Biochemist: The target is LolA, the outer membrane lipoprotein carrier protein from Amphritea: MVFSTVAWSADYKLLESLTTAPETLHGQFTQVKFVQALDARFESSGRFDYQRDRSIRWHTLKPIDNLLTLTPRSISNQQGDTVLSRLDSQDNPVVAVFSDIFFGVMTAQWQTLADYFEMDVQGSKQHWTVTLSPIDQNVAQVVARVELSGDELLRKVLLFEATGDQTTIMFLDPQP

The starting design is a 64-residue minibinder: MSEEKKKKFNYYFSYLQNAFFFGGYKDEFIKYMQEHEEEFEEYVKDNEEISEFYKKFFEAIKKK

Predicted structure:
């Protein structure tokens, strides 16, 4: 008699050995968003910083100055001193899921990401790739897959949305 | 254009820029743009560096 265990294609321990997540990090990004329904690409760029487990600040400088601040409990969107929107996980449970994913990706919390995705990890410290395929039903409704790559640090994110939209993020000049 | 409407356009375009909040294009954003076409065209002129970006978006939603 054998009880089947849930088979996991999660290689997060391998990915932990290939990657580093400093306590703090800052740098620049470029982003291209492809909107399938419009057959159009939208470029943006800016800066980011994070304090692991506390906050991520995603500051778009072009085309429009906009600061997205994520904490484990909240997502806020502001322009200068003006808060455009704020969502809290106690009022919006989806906020916690997206914060887990964003922090997981940005701060290399691979074990947390394994709660939401199967992982297919390849490569070395000099160049690794991982394909994240959603296993969480709520995530699968919006994400078709995520492809990440980098050296010891994350360098590129390729997000395939369930709608057919695509987002490519490139990280530049990261500094602890 | 009034400061209130400029803030509204900036608000909606922040969703377009953010990878995490833009699942396609938001129905409220599209509806607002369609209702305020002349003011949107003025907004685009005042933001010269982004006019190609916004022209493509506006033309695409008008075709839908």
């Amino acid at each position: 008699m054998v009880f089947s265990t849930v088979a996991w294609s999660a290689d997060y321990k391998l990915l932990e050995s290939l990657t580093t997540a400093p306590e703090t990090l800052h740098g620049q990004f470029t982003q291209v968003k492809f909107v399938q329904a419009l057959d159009a690409r939208f470029e943006s760029s800016g800066r980011f910083d994070y304090q692991r487990d506390r906050s991520i600040r995603w500051h778009t400088l072009k085309p429009i100055d906009n600061l997205l601040t994520l904490t484990p409990r909240s997502i806020s969107n502001q322009q200068g001193d003006t808060v455009l929107s704020r969502l809290d996980s106690q009022d919006n449970p989806v906020v916690a899921v997206f914060s887990d994913i964003f922090f997981g990706v940005m701060t290399a919390q691979w074990q947390t990401l394994a709660d939401y995705f199967e992982m297919d990890v390849q490569g070395s410290k000099q160049h690794w790739t991982v394909t994240l395929s959603p296993i969480d039903q709520n995530v699968a409704q919006v994400v078709a897959r995520v492809e990440l790559s980098g050296d010891e640090l994350l360098r590129k994110v390729l997000l395939f949305e369930a709608t057919g939209d695509q987002t490519t993020i490139m990280f530049l000049d990261p500094q602890p | 254009m009034s400061e209130e409407k400029k803030k509204k356009f900036n608000y909606y375009f922040s969703y377009l820029q953010n990878a995490f909040f833009f699942g396609g294009y938001k129905d409220e954003f599209i509806k607002y743009m369609q209702e305020h076409e002349e003011e949107f065209e003025e907004y685009v002129k005042d933001n010269e560096e982004i006019s190609e970006f916004y022209k493509k978006f506006f033309e695409a939603i008008k075709k839908k």

Where do they meet?

Structural biologist: The binder's first helix lies against the target's strands, the following loop reaches target L68, I75 and F102, and the third helix covers target L38, F42 and I64. Structures and binding changes alike come from a prediction model and its score, not from the lab. Each candidate is built on, and compared with, the best design so far: the template.

Biochemist: What do the mutations S14F, Q17V, N18S and F20M do?

Structural biologist: Predicted affinity falls. In the template, binder S14, Q17 and N18 hydrogen-bond to the target, and binder F20 rests against target F102. The candidate cannot be placed reliably, so its contacts offer no explanation.

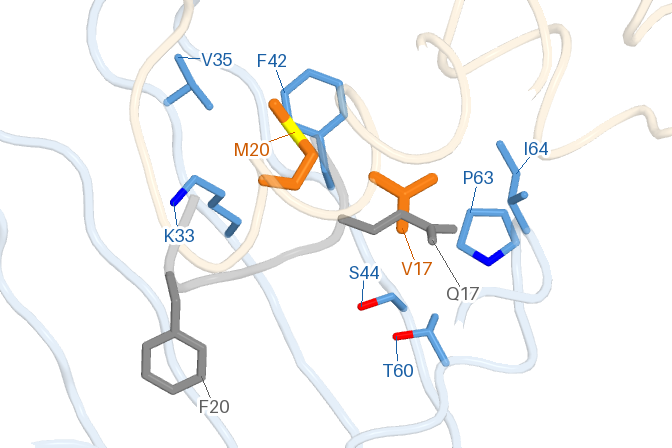
Q17V and F20M overlaid on the template's pose near target F42, T60 and I64, with old side chains gray, new ones orange and target residues blue. Dashes in these pictures mark polar contacts in a single prediction; some don't hold up in repeat predictions, and the text doesn't count them.

Biochemist: What about K7F, Q17L, A19P and F20G?

Structural biologist: This candidate is far superior by the score and becomes the template. F7 meets target T82 and L84, where lysine had no lasting contact. L17 gives up a hydrogen bond to target I64 but still packs there and keeps its backbone bond to target Q31. P19 nestles against target W58 and F102, while G20 relinquishes phenylalanine's contact with F102. Added nonpolar packing and a better-fitting loop probably help, though no mutation earns the credit alone.

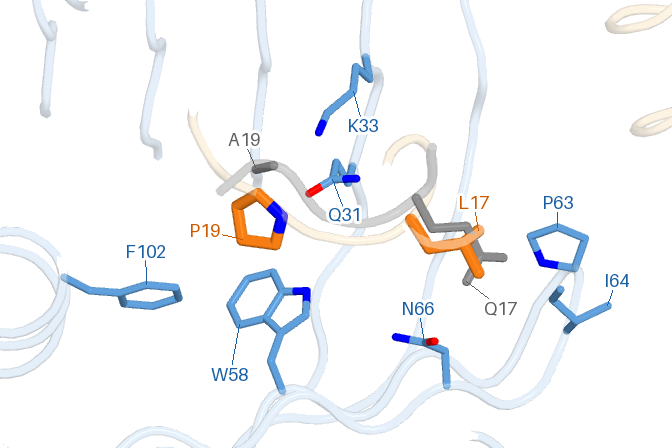
Q17L and A19P among target Q31, W58, I64 and F102.

Biochemist: And F7S with G20K?

Structural biologist: Predicted affinity falls sharply. Serine loses the packing against target T82 and L84, and lysine, like glycine, only grazes the target. Lost hydrophobic contact or a charge near target F98 could be responsible.

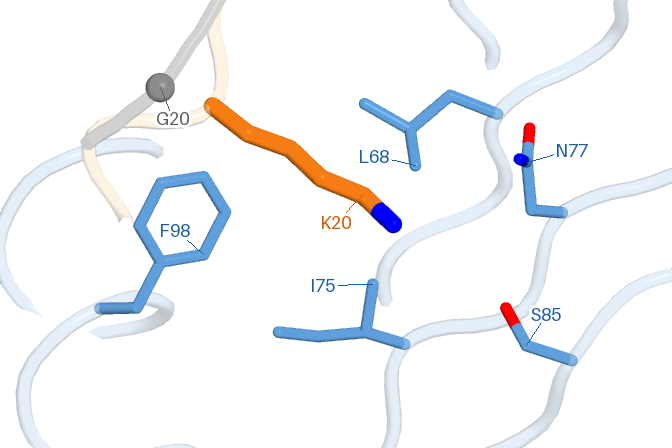
G20K near target L68, I75 and F98.

Biochemist: How do F7M, L17I and A60V fare?

Structural biologist: They are expected to reduce affinity. M7 keeps target T82 but loses L84, and V60 merely brushes target L38, where alanine packed. I17 retains leucine's partners and adds target T60, so the cost may lie with the other two.

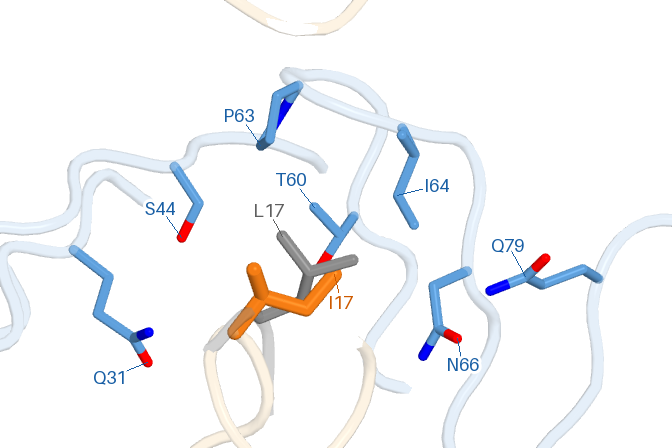
L17I beside target T60, P63, I64 and N66.

Biochemist: What happens with N10S, P19G, K26D and F57V?

Structural biologist: The set is predicted to be very damaging. S10 hydrogen-bonds to target Q79, but G19 loses target W58 and F102, D26 breaks the salt bridge to target D165, and V57 no longer reaches target L38. Glycine may also loosen a loop that proline stiffens.

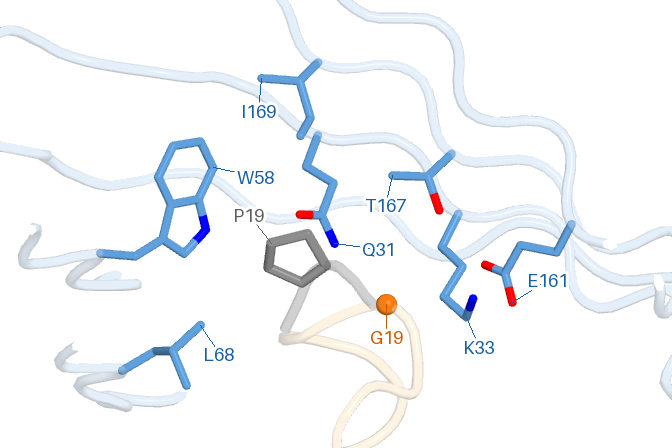
P19G with target K33, W58 and T167.

Biochemist: And K26E, M33F and E41L?

Structural biologist: That candidate is predicted to bind more weakly. Binder positions 33 and 41, in the second helix, make no stable target contact before or after. The likeliest cause is the lost salt bridge, since glutamate carries the same charge as target D165.

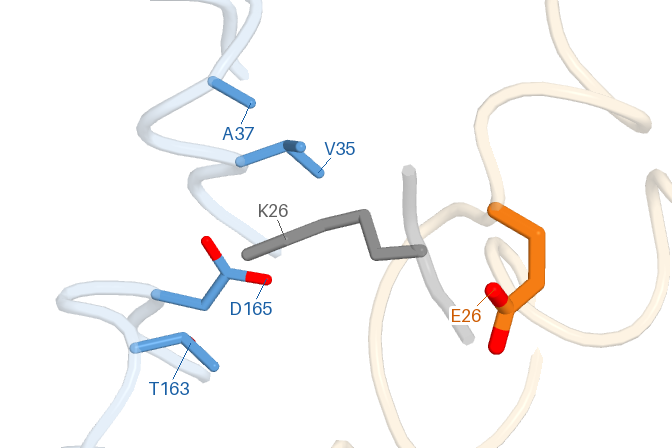
K26E near target T163 and D165.

Biochemist: What do F13S and I61V give?

Structural biologist: Predicted affinity rises, and both enter the template. Their own contacts don't explain it: position 13 lets go of target I64, and position 61 of target L38. Elsewhere, binder F22 gains target L68 and F98, and binder E49 gains target P63, so the binder may settle differently.

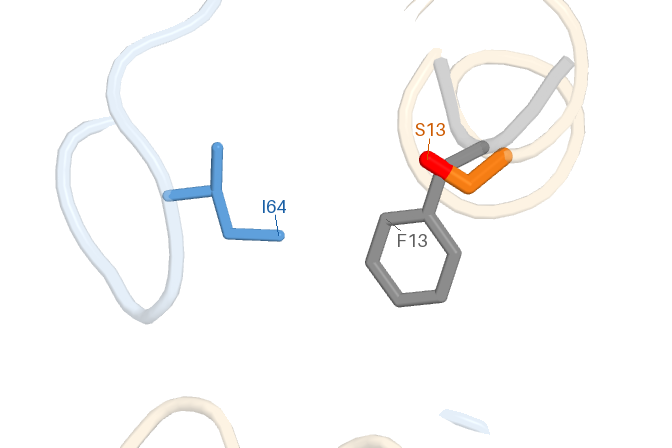
F13S beside target I64.

Biochemist: How about K26D, Y54M and K64H?

Structural biologist: The candidate is inferior by the score. H64 keeps the hydrogen bond to target A37's backbone and adds packing there and on target L38. That apparently cannot offset losing the salt bridge to target D165 and tyrosine's contact with target I64.

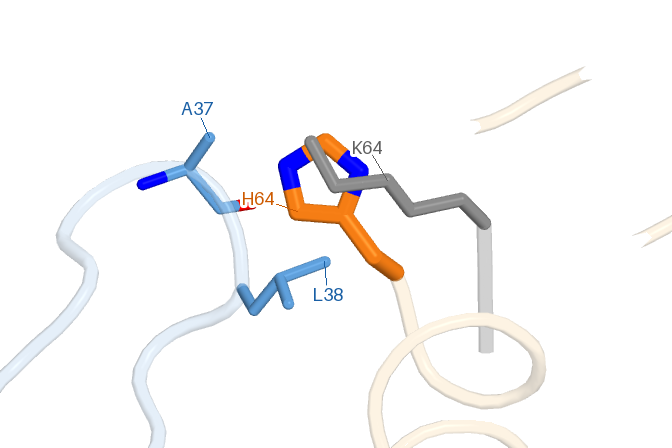
K64H with target A37 and L38.

Biochemist: What does L16F do alone?

Structural biologist: It is expected to reduce affinity. At the end of the first helix, phenylalanine keeps leucine's partner, target F42, and adds target V35 and L38. Yet binder P19, F53 and A60 each lose a contact, so the larger ring may shift the fit elsewhere.

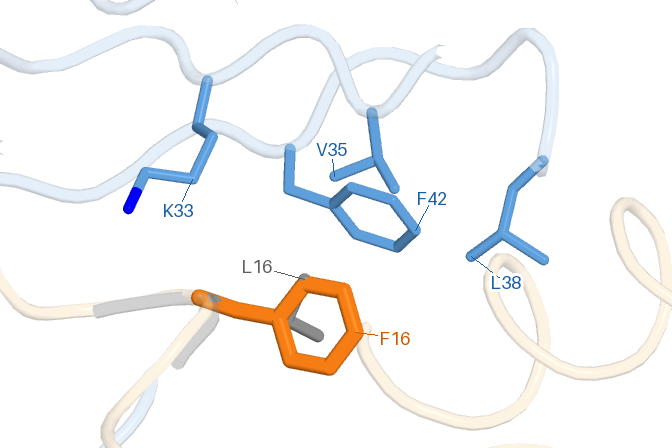
L16F among target V35, L38 and F42.

Biochemist: And N10R with L16E?

Structural biologist: Predicted affinity falls steeply. R10 adds hydrogen bonds to target Q79 and T82, while E16 trades packing against target F42 for a backbone bond to target K33. A carboxylate probably suits that nonpolar patch poorly, although the two effects aren't separated.

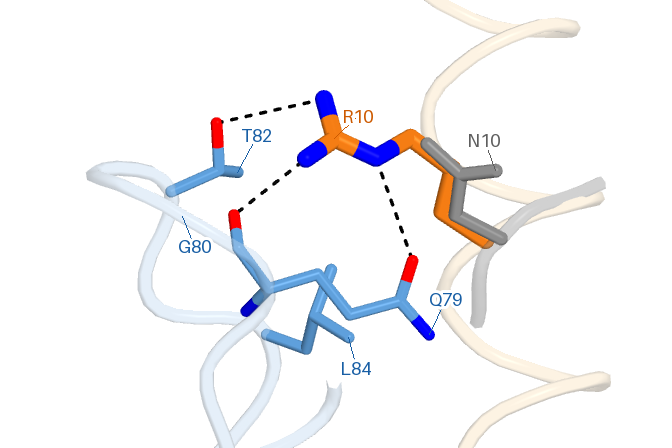
N10R near target Q79, T82 and L84.

Biochemist: What about L16F, F22Y and F53I together?

Structural biologist: They are far inferior by the score. Position 16 moves from target F42 to V35, Y22 only skims target L68, I75 and F98, and I53 loses target E43. The drop exceeds that for L16F alone, suggesting the others contribute; tyrosine's hydroxyl may fit badly where phenylalanine packed.

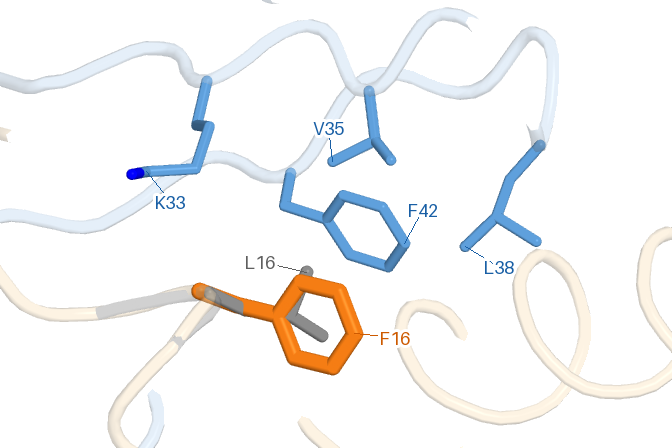
L16F with target K33, V35, L38 and F42.

Biochemist: And F53V by itself?

Structural biologist: It is predicted to be severely damaging. From the third helix, phenylalanine spans target F42, E43 and P63, whereas valine reaches only P63. The position seems to need the ring's reach, which fits the isoleucine candidate too.

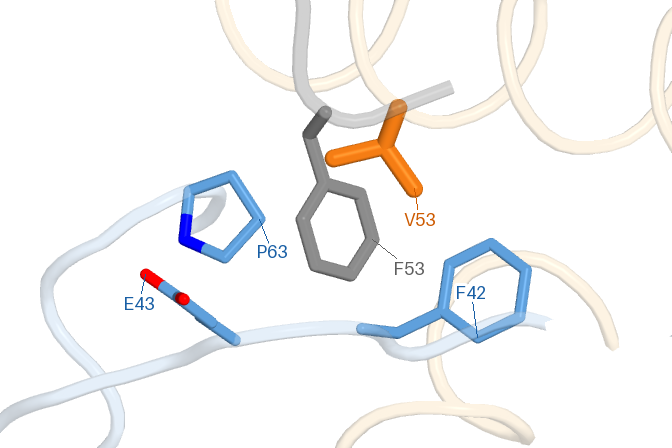
F53V beside target F42, E43 and P63.

Biochemist: What comes of L16K and G20D?

Structural biologist: The candidate is predicted to bind much more weakly. In the template, L16 lies against target F42 and G20 makes a backbone hydrogen bond to target K33. No dependable pose emerges for comparison, but earlier candidates with a charge at either position also fare badly.

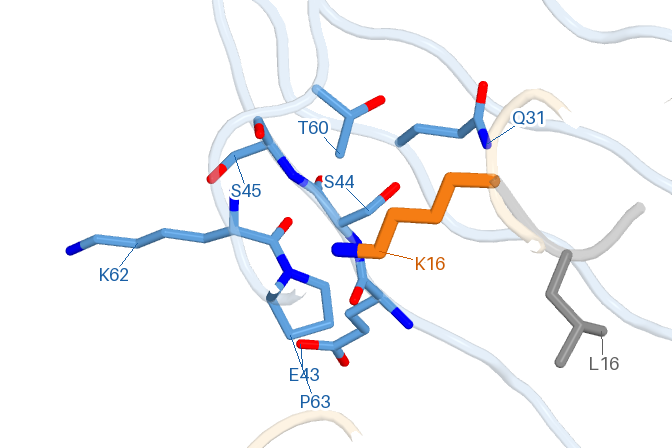
L16K overlaid on the template's pose near target Q31, S44 and T60.

Biochemist: How do Y15E and P19L compare?

Structural biologist: They are inferior by the score. Position 15 exchanges hydrogen bonds with target K33 and D165 for one with target N77. L19 gains a backbone bond to target K33 but lacks proline's packing against target W58, L68 and F102. Shape may matter here as much as hydrophobicity.

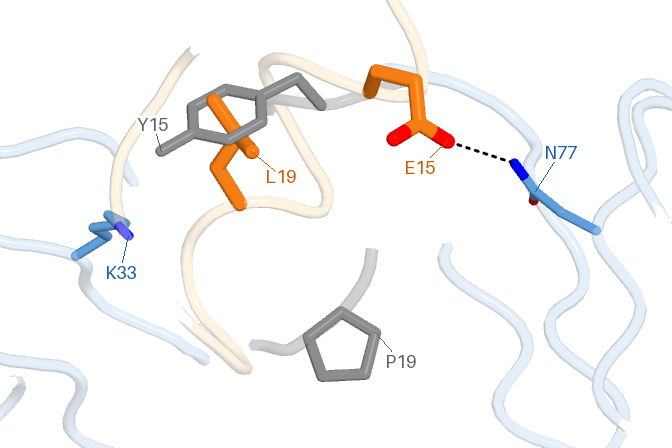
P19L and Y15E near target K33 and N77, with the template overlaid on the candidate's pose.

Biochemist: What does F29M do?

Structural biologist: It is predicted to be advantageous and is carried forward. Neither side chain at this second-helix position holds onto the target, so the effect is presumably indirect. Binder N10 and K56 gain hydrogen bonds to target Q79 and R41, respectively, but some third-helix packing disappears, leaving no clear explanation.

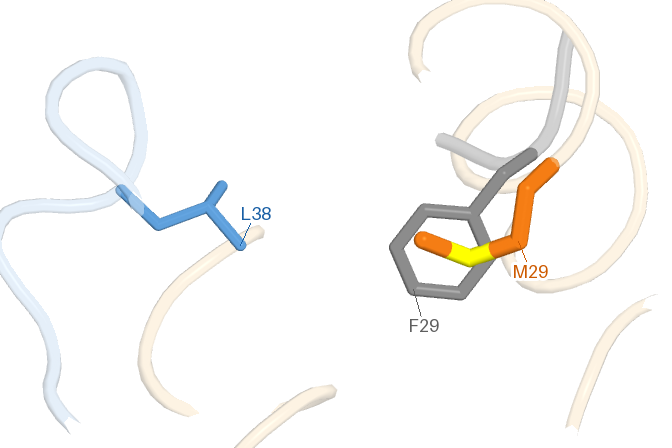
F29M shown with target L38.

Biochemist: And S13N, F57H, A60M and K64G?

Structural biologist: These are expected to reduce affinity greatly. N13 gains a hydrogen bond to target Q79 and M60 reaches target D39, while G64 loses target L38. H57 keeps phenylalanine's partners, target L38 and F42, though its more polar ring may suit them less. The contacts don't single out a cause.

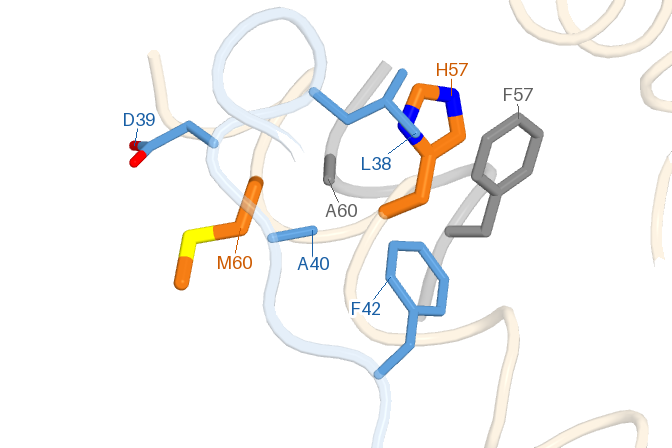
F57H and A60M near target L38, D39 and F42.

Biochemist: What about S2T and G23E?

Structural biologist: Predicted affinity falls a long way. Position 2 has no settled contact either way, and E23 gains one with target T163, while binder S14 loses its hydrogen bond to target N77. That explains little; perhaps the loop needs glycine's backbone freedom.

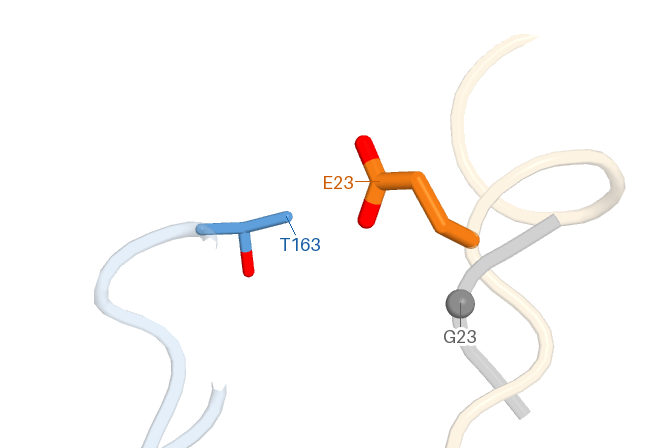
G23E beside target T163.

Biochemist: How does N10A fare?

Structural biologist: It is predicted to be tolerated, scoring about the same, and the template keeps asparagine. Alanine preserves the backbone hydrogen bond to target Q79 and the packing against target L84, so the side-chain amide appears dispensable.

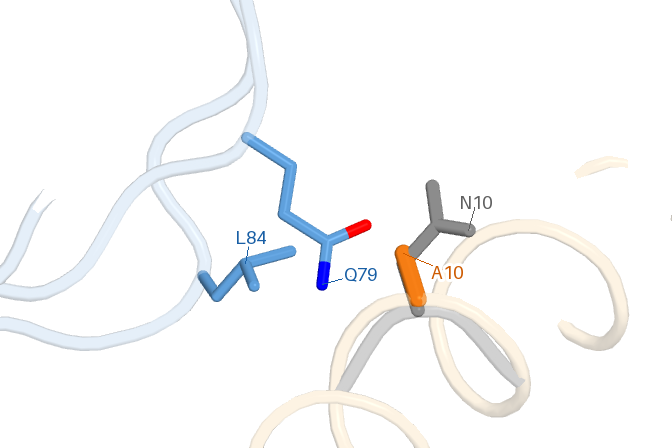
N10A with target Q79 and L84.

Biochemist: And S14T, D27E and K64R?

Structural biologist: This candidate is predicted to bind more tightly and becomes the template. T14 packs against target N77 where serine hydrogen-bonded, position 27 stays out of the interface, and R64 eases off target L38. Binder Y11 gains target S85, while binder N18 loses its bond to target N66. These mixed changes don't clearly account for the gain.

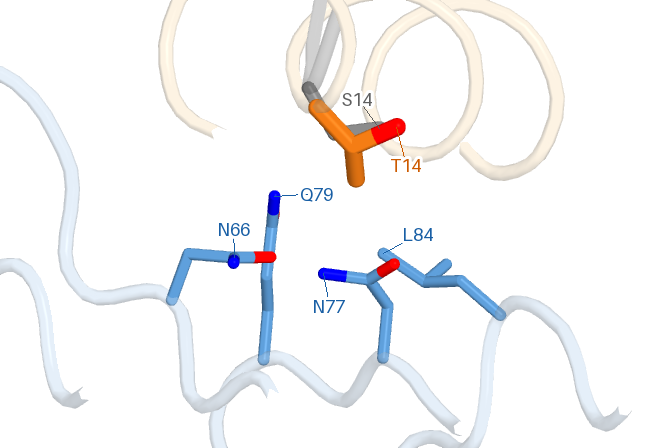
S14T among target N66, N77, Q79 and L84.

Biochemist: Which design is best overall?

Structural biologist: That one, which is far superior to the start by the score and has a confidently predicted interface. It carries K7F, F13S, S14T, Q17L, A19P, F20G, D27E, F29M, I61V and K64R: MSEEKKFKFNYYSTYLLNPGFFGGYKEEMIKYMQEHEEEFEEYVKDNEEISEFYKKFFEAVKKR

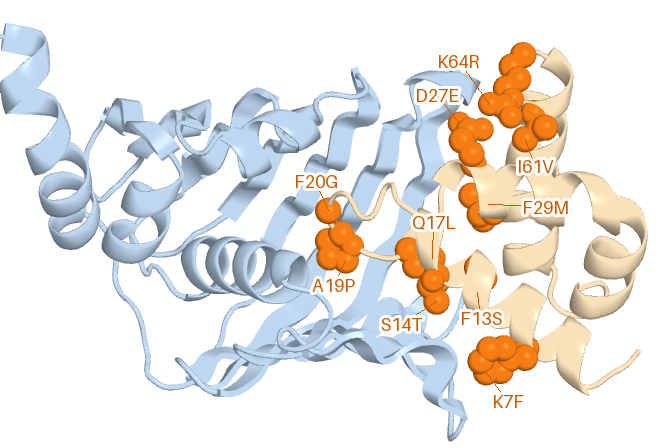
The final complex, with the target pale blue, the binder pale orange and side chains that differ from the start as orange spheres.

Biochemist: So what does this target want from a binder?

Structural biologist: The predictions favor nonpolar side chains of fitting size and shape. In the first helix, that means aromatic F7 and Y11 over target L84, L16 against target F42, and L17 against target P63 and I64. In the loop, they favor P19 against target W58 and F102, phenylalanines at 21 and 22 around target F98, and glycines at 20 and 23. The third helix supplies F53 and F57, whose rings share target F42. Polar support comes from backbone hydrogen bonds to target Q31, K33 and Q79, and from positively charged binder K26 facing target D165.

Single mutations argue against replacing binder L16 with a bulkier ring or shrinking binder F53. Less directly, combined mutations argue against charges at binder positions 16, 20 and 23, an acid at 26, losing the proline at 19, and small or polar replacements for the rings at 7 and 57.